Reading mutations in an antibody against a Sphingobium DUF6894 protein

The starting design is an antibody Fv that sits across a helix, a strand and adjoining loops of the DUF6894 domain-containing protein from Sphingobium sp. EP60837, mostly through its heavy chain. Every structure and binding verdict here comes from a modeled interface, not a measurement.

Target: MPNGALCGWRLPIPKFNINIRTQSRISDTVPVHSDDHTALRIELARFVGELLKDHADLIWVDEDWQIDVSDETGLILYVLNITAMKTAATASIP

Starting design: VH: EVQLVESGGGLVKPGGSLRLSCAASGYEFIYHRIHWVRQAPGKGLEWIGYILPGFESTHYNEKFKTRFTISVDKAKNSAYLQMNSLRAEDTAVYYCTRGKILSYAFAYWGQGTLVTVSS VL: DIQMTQSPSSLSASVGDRVTITCRASEDISDNLAWYQQKPGKVPKLLIYDASNLQTGVPSRFSGTGSGTDYTLTISSLQPEDVATYFCQQYKGLPFTFGQGTKLEIK

Backbone model:
């Protein structure tokens, strides 16, 4: 590449949307820029950990959360699901 | 305990600029949105925008988007509101606020910092 | 923008009275509504979130009801320390918006 100082203009950092989908809350979209997919997945996982901590009671009401990453065209690239359920042994306990 | 402390308010002339700071502590700074809200003297509250520090993702009330910029310094656990081209109607107490990650109801407020725009 | 209209603008009531304050949204906000109390010289304090859920540490005399566009904050038995301005806030749509406030005084 003949001119590294102009790489940002010729190769803009890709944009993605982190989509947070729950049944009991506002669906939320967080735009983010990243050129490192591994780093993005790690950051996503850490964010989901904090989400779970902050809303620990809500996962048992919703039972299923989906956090996904899509590109600018809407193509889903990565999905992280969190699922909580009671088994038959405790289905009648509130 | 969660604490938010605003600073940087003061007297500034019309057309001037000012940067407000919000020092955050007592929680994992990068994972919770910080919002800026203002209150003109004797008036109601007005939402300015937020930043999600870990992804540096912002959203602005379109009313302020051309003049106000929200940013963070993750190393200092601090958010900033850069205000440019200030007008008399920007005179207000400015608060930073926070709720739970999926909530836009504001459970935590700083003490506020007063900005006065006057000749 | 979703406009939030509070009524009344001010009211005066006696200790022990039941007080109601209303908030009307310009469109359906699907219970995405919070109520705040702001005492003179103090910062706002969250009372109610999601239209009807009492925030931790808020006295049980405060309650929220309503749906769609019409929401109500009720104080079941007014106390002297409830002198404040009360605001509603919608968070259904961006930008988030607040009512103009209701100033509550004791007779």

H: and L: mark the antibody's heavy and light chains, each numbered sequentially; unprefixed residues belong to the target. H:Y31, H:F55, H:I101 and H:L102 cover a largely hydrophobic patch around F47 and L51, while H:R33 forms a salt bridge with D28 and L:D50 another with R25. Each variant is made from, and compared with, the incumbent, the best design so far.

Problem: H:L102 in CDR-H3 packs against I20, R25, L51 and H55, with a backbone hydrogen bond to H55. L:N32 in CDR-L1 grazes I26. What do H:L102I and L:N32W do together?

Solution: The pair is predicted to weaken binding, and no reliable pose emerges. Isoleucine's earlier branch or tryptophan's bulk may fit poorly, but their effects cannot be separated.

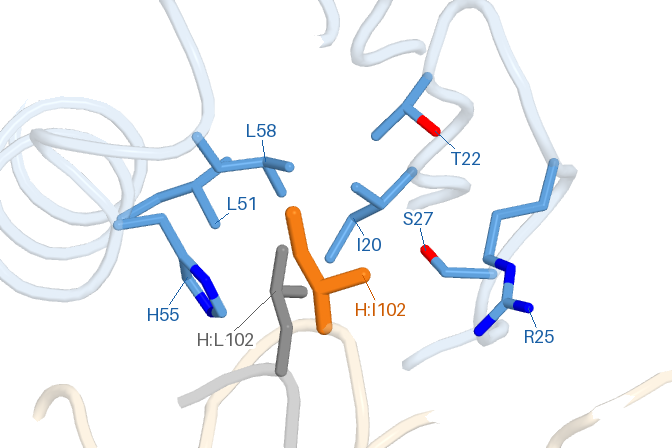
H:L102I is shown near I20, R25, L51 and H55, with the old side chain gray, the new one orange and target residues blue. Only one of the repeated predictions is pictured each time, with dashes for its possible hydrogen bonds; the text counts only contacts that most of the models share.

Problem: H:Y31 in CDR-H1 lies against the helix residues R46, F47 and E50 and hydrogen-bonds to R46. How does H:Y31W fare?

Solution: Predicted affinity is lower, and the placement is uncertain. Tryptophan stays aromatic, but it lacks the hydroxyl and may be too broad for this spot.

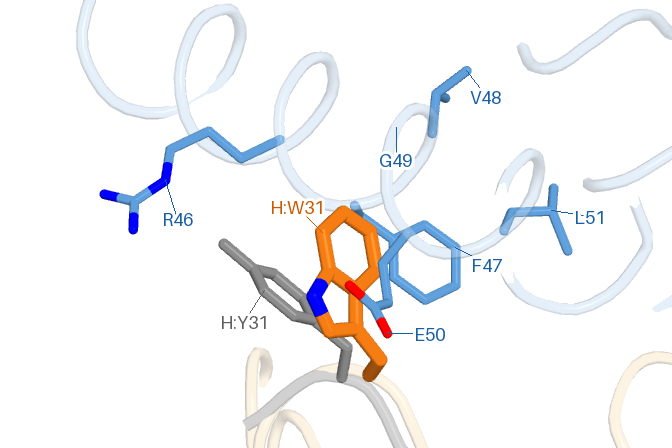
H:Y31W is overlaid on the earlier pose beside R46, F47 and E50.

Problem: What if that same tyrosine on R46, F47 and E50 becomes serine, H:Y31S?

Solution: This variant is predicted to bind far worse, again without a dependable pose. Serine has a hydroxyl but little reach or surface, so the two results suggest that a ring of tyrosine's size matters.

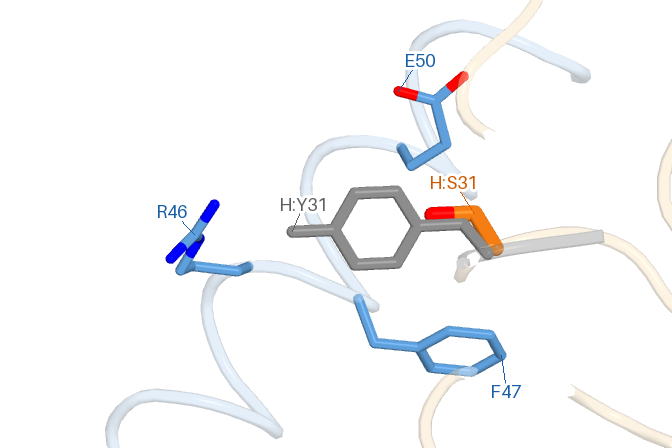
H:Y31S appears on the earlier pose with R46, F47 and E50.

Problem: What does H:L102W do at the leucine touching I20, R25, L51 and H55?

Solution: It is predicted to impair binding severely. The model cannot settle the complex, plausibly because the double ring overfills the space leucine occupies.

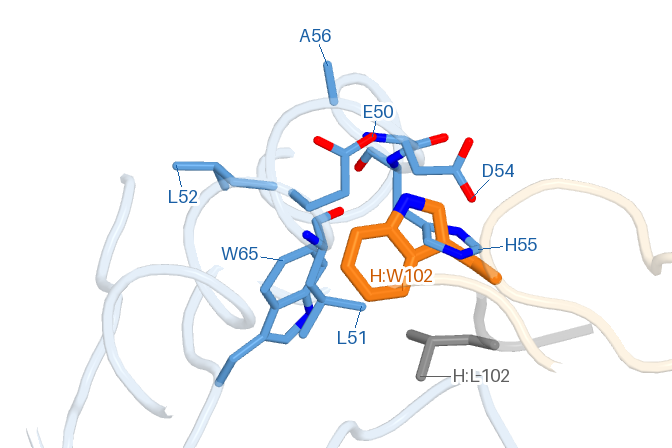
H:L102W is laid onto the earlier pose near L51, D54 and H55.

Problem: Neither H:A107 in CDR-H3 nor L:D31 in CDR-L1 steadily touches the target. What follows from H:A107I with L:D31S?

Solution: They are predicted to strengthen binding, and the variant becomes the incumbent. H:I107 stays clear of the target, while L:S31 just brushes R25. So little contact does not explain the gain, and neither mutation can take sole credit.

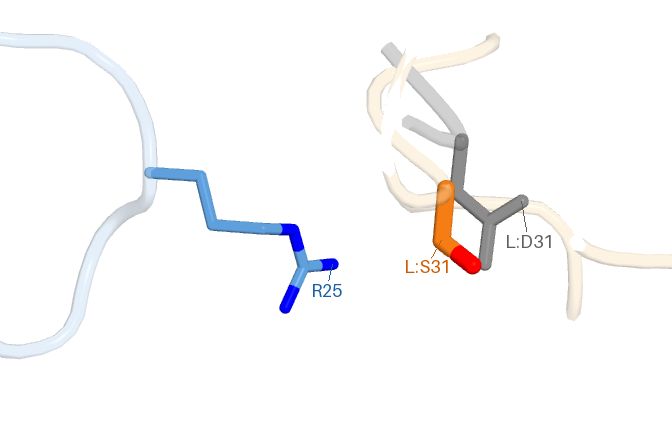
L:D31S is shown beside R25.

Problem: H:L102 now contacts I20, L51 and H55, keeping its backbone bond to H55. How does H:L102F compare?

Solution: It is predicted to bind worse. The ring keeps I20 but trades L51 and H55 for D28, V30 and F47, and H:I101 stops packing against D54. Hydrophobicity alone seems insufficient; leucine's shape probably helps seat the loop.

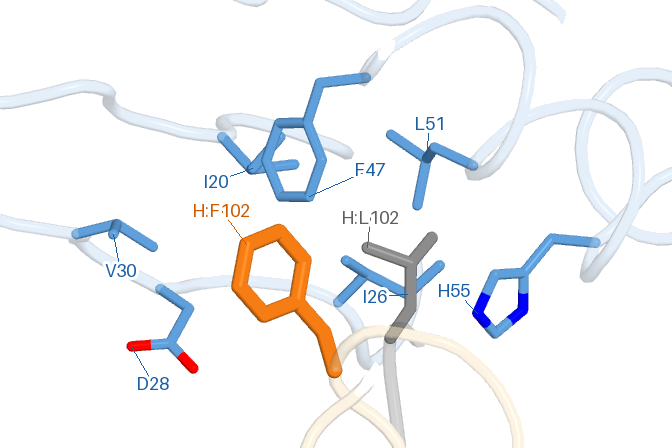
H:L102F is drawn among I20, D28, V30, F47, L51 and H55.

Problem: H:F55 in CDR-H2 nestles among I18, V30, V32, E43 and F47, and L:S30 in CDR-L1 has a backbone hydrogen bond with R25. What about H:F55L plus L:S30R?

Solution: Predicted affinity is much lower, with no trustworthy pose. Leucine may underfill the hydrophobic patch, or the new arginine may repel R25, or both.

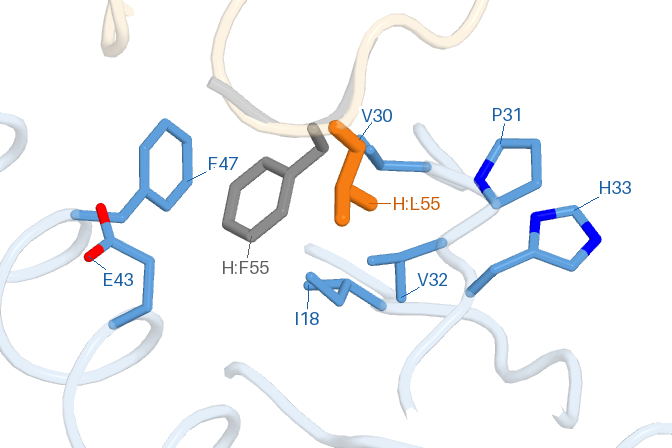
H:F55L is superimposed on the earlier pose near I18, V30, V32, E43 and F47.

Problem: H:H59 in CDR-H2 has no stable contact, while H:Y104 in CDR-H3 hydrogen-bonds to D28. What is the effect of H:H59I and H:Y104E?

Solution: The combination is predicted to impair binding. H:I59 remains out of contact, H:E104 puts a negative charge beside D28, and H:I101 loses its packing on D54. Replacing a hydrogen bond with repulsion is the likely cost, though it is not tested alone.

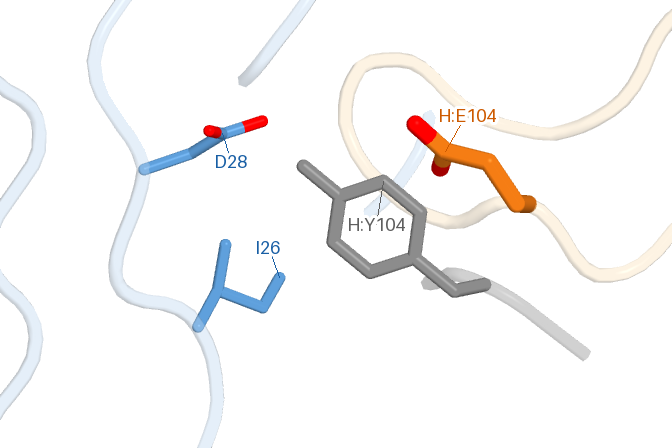
H:Y104E is shown with I26 and D28.

Problem: H:L52 in CDR-H2 rests on V30, and L:Y91 in CDR-L3 makes no lasting contact. How do H:L52K and L:Y91R fare?

Solution: They are predicted to weaken binding greatly, leaving the pose unresolved. Lysine may be a poor partner for nonpolar V30, and the arginine could disturb the antibody's own packing.

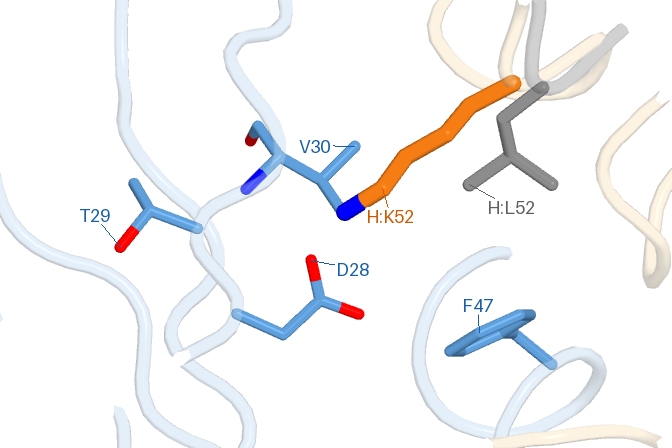
H:L52K is placed on the earlier pose near D28, V30 and F47.

Problem: H:E28 in CDR-H1 touches E50. H:Y31 still lies on R46, F47 and E50, but now hydrogen-bonds to E43. What happens with H:E28K and H:Y31W?

Solution: The variant is predicted to bind much worse and has no convincing placement. Lysine might be expected to attract E50, but it does not rescue a tryptophan that is already unfavorable alone.

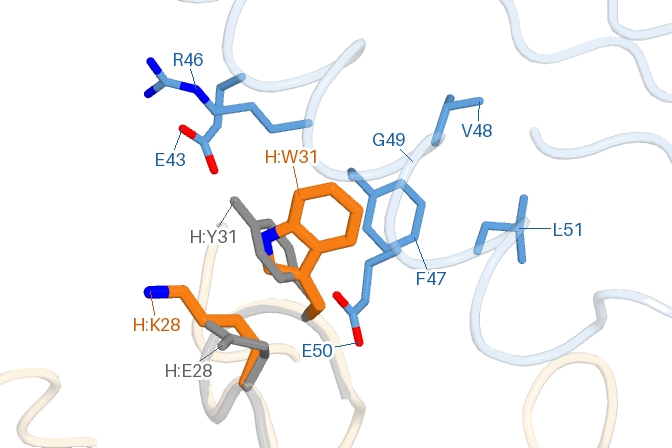
H:Y31W and H:E28K are overlaid on the earlier pose near E43, R46, F47 and E50.

Problem: H:R98 at the base of CDR-H3 skims D54, and L:L94 in CDR-L3 has no steady target partner. What do H:R98Y and L:L94A bring?

Solution: Predicted affinity is higher, so both mutations pass into the new incumbent. Neither new residue holds a contact, and the bond from H:Y31 to E43 disappears. The contacts leave this unexplained; better loop support is one possibility.

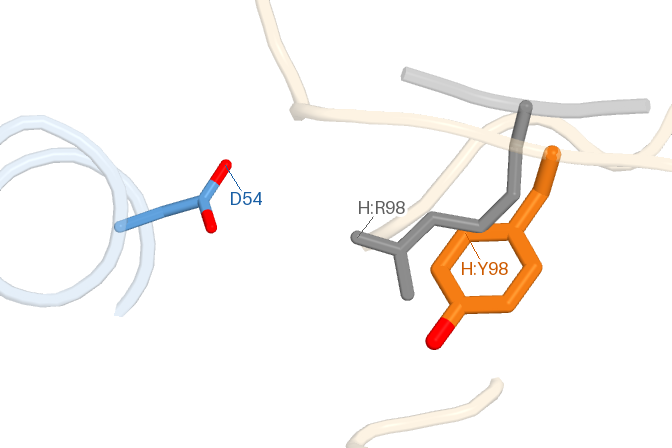
H:R98Y is shown near D54.

Problem: H:S57 in CDR-H2 hydrogen-bonds to the backbone of P31, while H:Y98 stays off the target. What results from H:S57T with the reversion H:Y98R?

Solution: Together they are predicted to weaken binding. Threonine keeps the bond and adds packing on V30 and P31, and H:R98 skims D54 again, but H:F55 loses V30 and E43. The extra methyl may nudge the phenylalanine aside, or the reversion may be responsible.

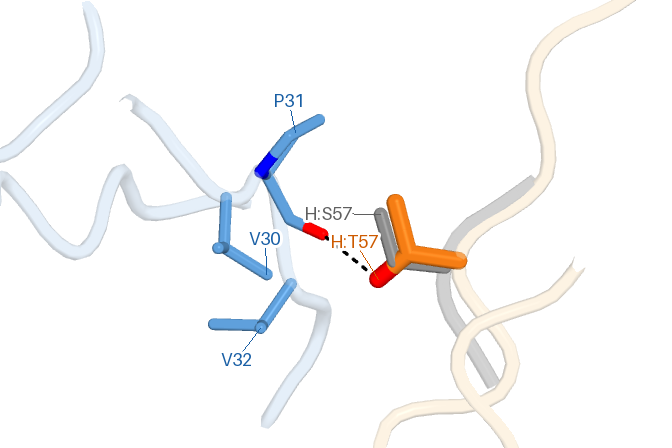
H:S57T is drawn with V30, P31 and V32.

Problem: H:A105 in CDR-H3 has no consistent target contact. What does H:A105Y do?

Solution: It is predicted to improve binding and is carried forward in the incumbent. The new tyrosine makes no steady contact either, but neighboring H:Y104 now packs against D28 as well as bonding to it. The added bulk may brace the loop.

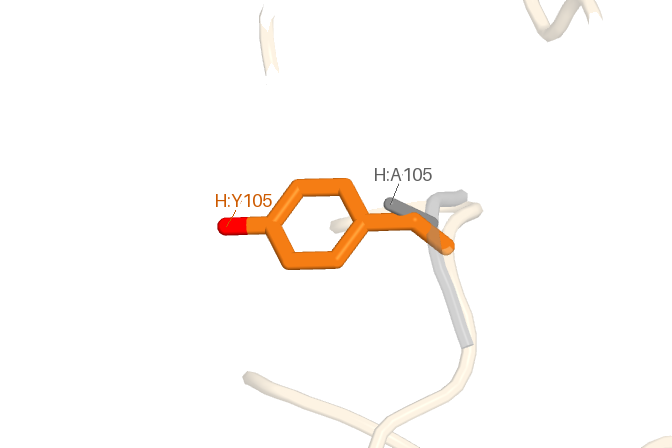
H:A105Y is shown, with no target residue close enough to draw.

Problem: H:S57 bonds to the P31 backbone. How does H:S57K fare?

Solution: Predicted affinity is far lower, and the model finds no firm pose. A long, charged lysine probably cannot reproduce a short hydroxyl's bond at the strand edge.

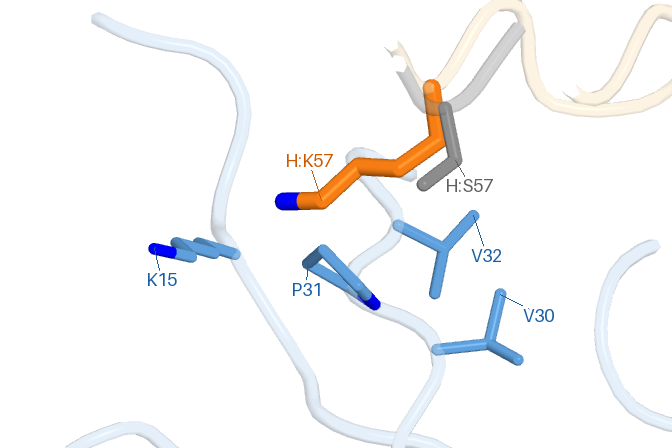
H:S57K is set on the earlier pose near K15, V30, P31 and V32.

Problem: L:N32 lightly touches R25, while L:D50 in CDR-L2 packs against it and forms a salt bridge. What about L:N32R with L:D50Q?

Solution: The pair is predicted to impair binding substantially. L:R32 bonds to the R25 backbone and H:E28 regains E50, but L:Q50 loses contact. Also gone are the L:S30 bond to R25 and the packing of H:L102 on F47 and H:Y104 on D28. Removing an acid while adding a base likely makes this region inhospitable to R25.

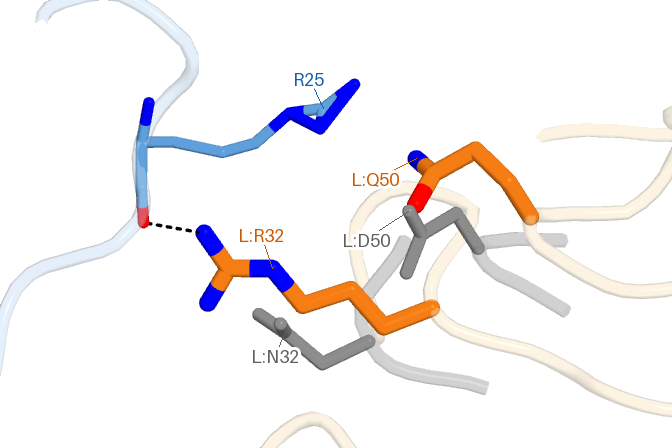
L:N32R and L:D50Q are shown around R25.

Problem: H:F55 currently packs against I18, V32, E43 and F47. What does adding a hydroxyl, H:F55Y, do?

Solution: The variant is predicted to bind far worse, with its pose in doubt. The mostly nonpolar site may offer the hydroxyl neither room nor a good partner.

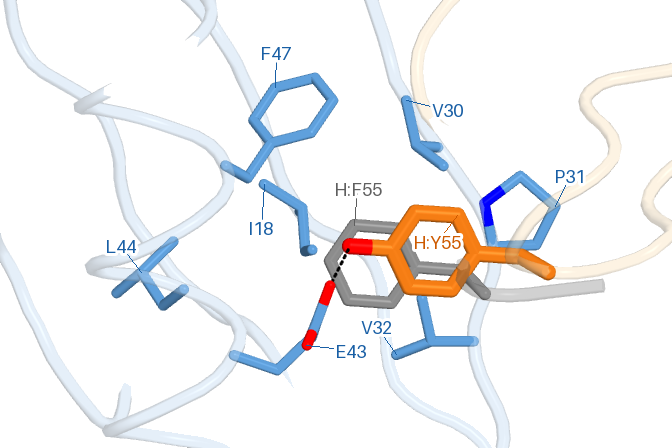
H:F55Y is drawn among I18, V32, E43 and F47.

Problem: H:R33 in CDR-H1 forms a salt bridge with D28, and L:S30 has its backbone bond with R25. How do H:R33K and L:S30Q compare?

Solution: Predicted affinity is lower. Lysine keeps the bridge, but L:Q30 leaves R25 and L:D50 no longer packs against it. H:L102 swaps F47 for packing and a backbone bond at H55, and H:E28 touches E50. The looser hold on R25 may contribute.

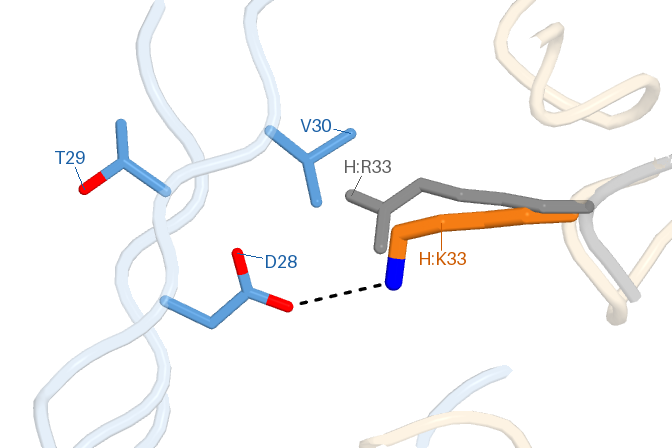
H:R33K is shown beside D28, T29 and V30.

Problem: L:S31 only brushes R25. What if L:S31G accompanies H:R33K at the salt bridge with D28?

Solution: This pairing is predicted to weaken binding. The bridge and the light touch on R25 persist, but H:Y104 stops packing against D28. Both lysine variants lose, hinting that arginine's broad guanidinium group suits D28 better, though neither isolates it.

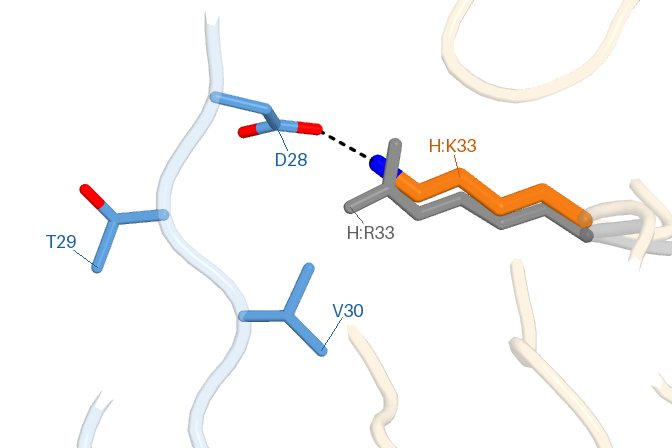
H:R33K is drawn with D28 and neighboring T29 and V30.

The best design overall is the incumbent established by H:A105Y, which also carries H:A107I, L:D31S, H:R98Y and L:L94A. It is predicted to bind far better than the start, with moderate confidence in its modeled interface.

Final design: VH: EVQLVESGGGLVKPGGSLRLSCAASGYEFIYHRIHWVRQAPGKGLEWIGYILPGFESTHYNEKFKTRFTISVDKAKNSAYLQMNSLRAEDTAVYYCTYGKILSYYFIYWGQGTLVTVSS VL: DIQMTQSPSSLSASVGDRVTITCRASEDISSNLAWYQQKPGKVPKLLIYDASNLQTGVPSRFSGTGSGTDYTLTISSLQPEDVATYFCQQYKGAPFTFGQGTKLEIK

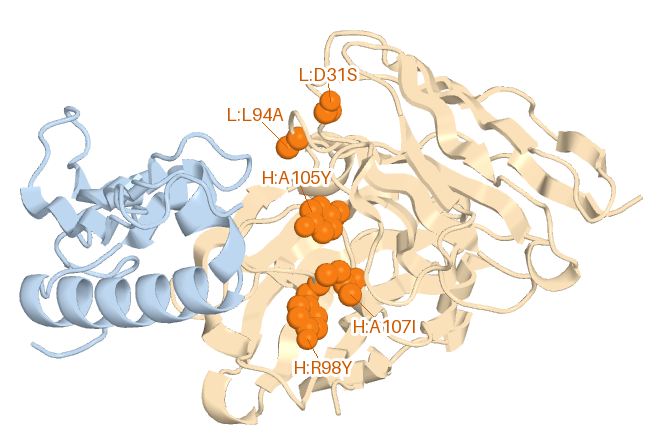
The final complex shows the target in pale blue, the antibody in pale orange and side chains changed from the start as orange spheres.

For this target, the predictions favor a closely fitted hydrophobic center: tyrosine at H:31 on R46, F47 and E50, phenylalanine at H:55 on I18, V32 and F47, and leucine at H:102 on I20, F47 and L51. H:L52 on V30 belongs to this center too, as does H:I101, which is never varied and bonds through its backbone to D54 and H55. Around it they favor a small hydroxyl at H:57 for the P31 backbone and, on evidence from paired mutations, arginine at H:33 and tyrosine at H:104 for D28, with aspartate at L:50 and serine at L:30 for R25.

They disfavor resizing the central side chains, adding a hydroxyl at H:55 or lysine at H:57, and probably placing acids by D28 or bases by R25. The predicted gains all come from positions with little or no target contact, which suggests keeping the contact residues and adjusting the loops that support them.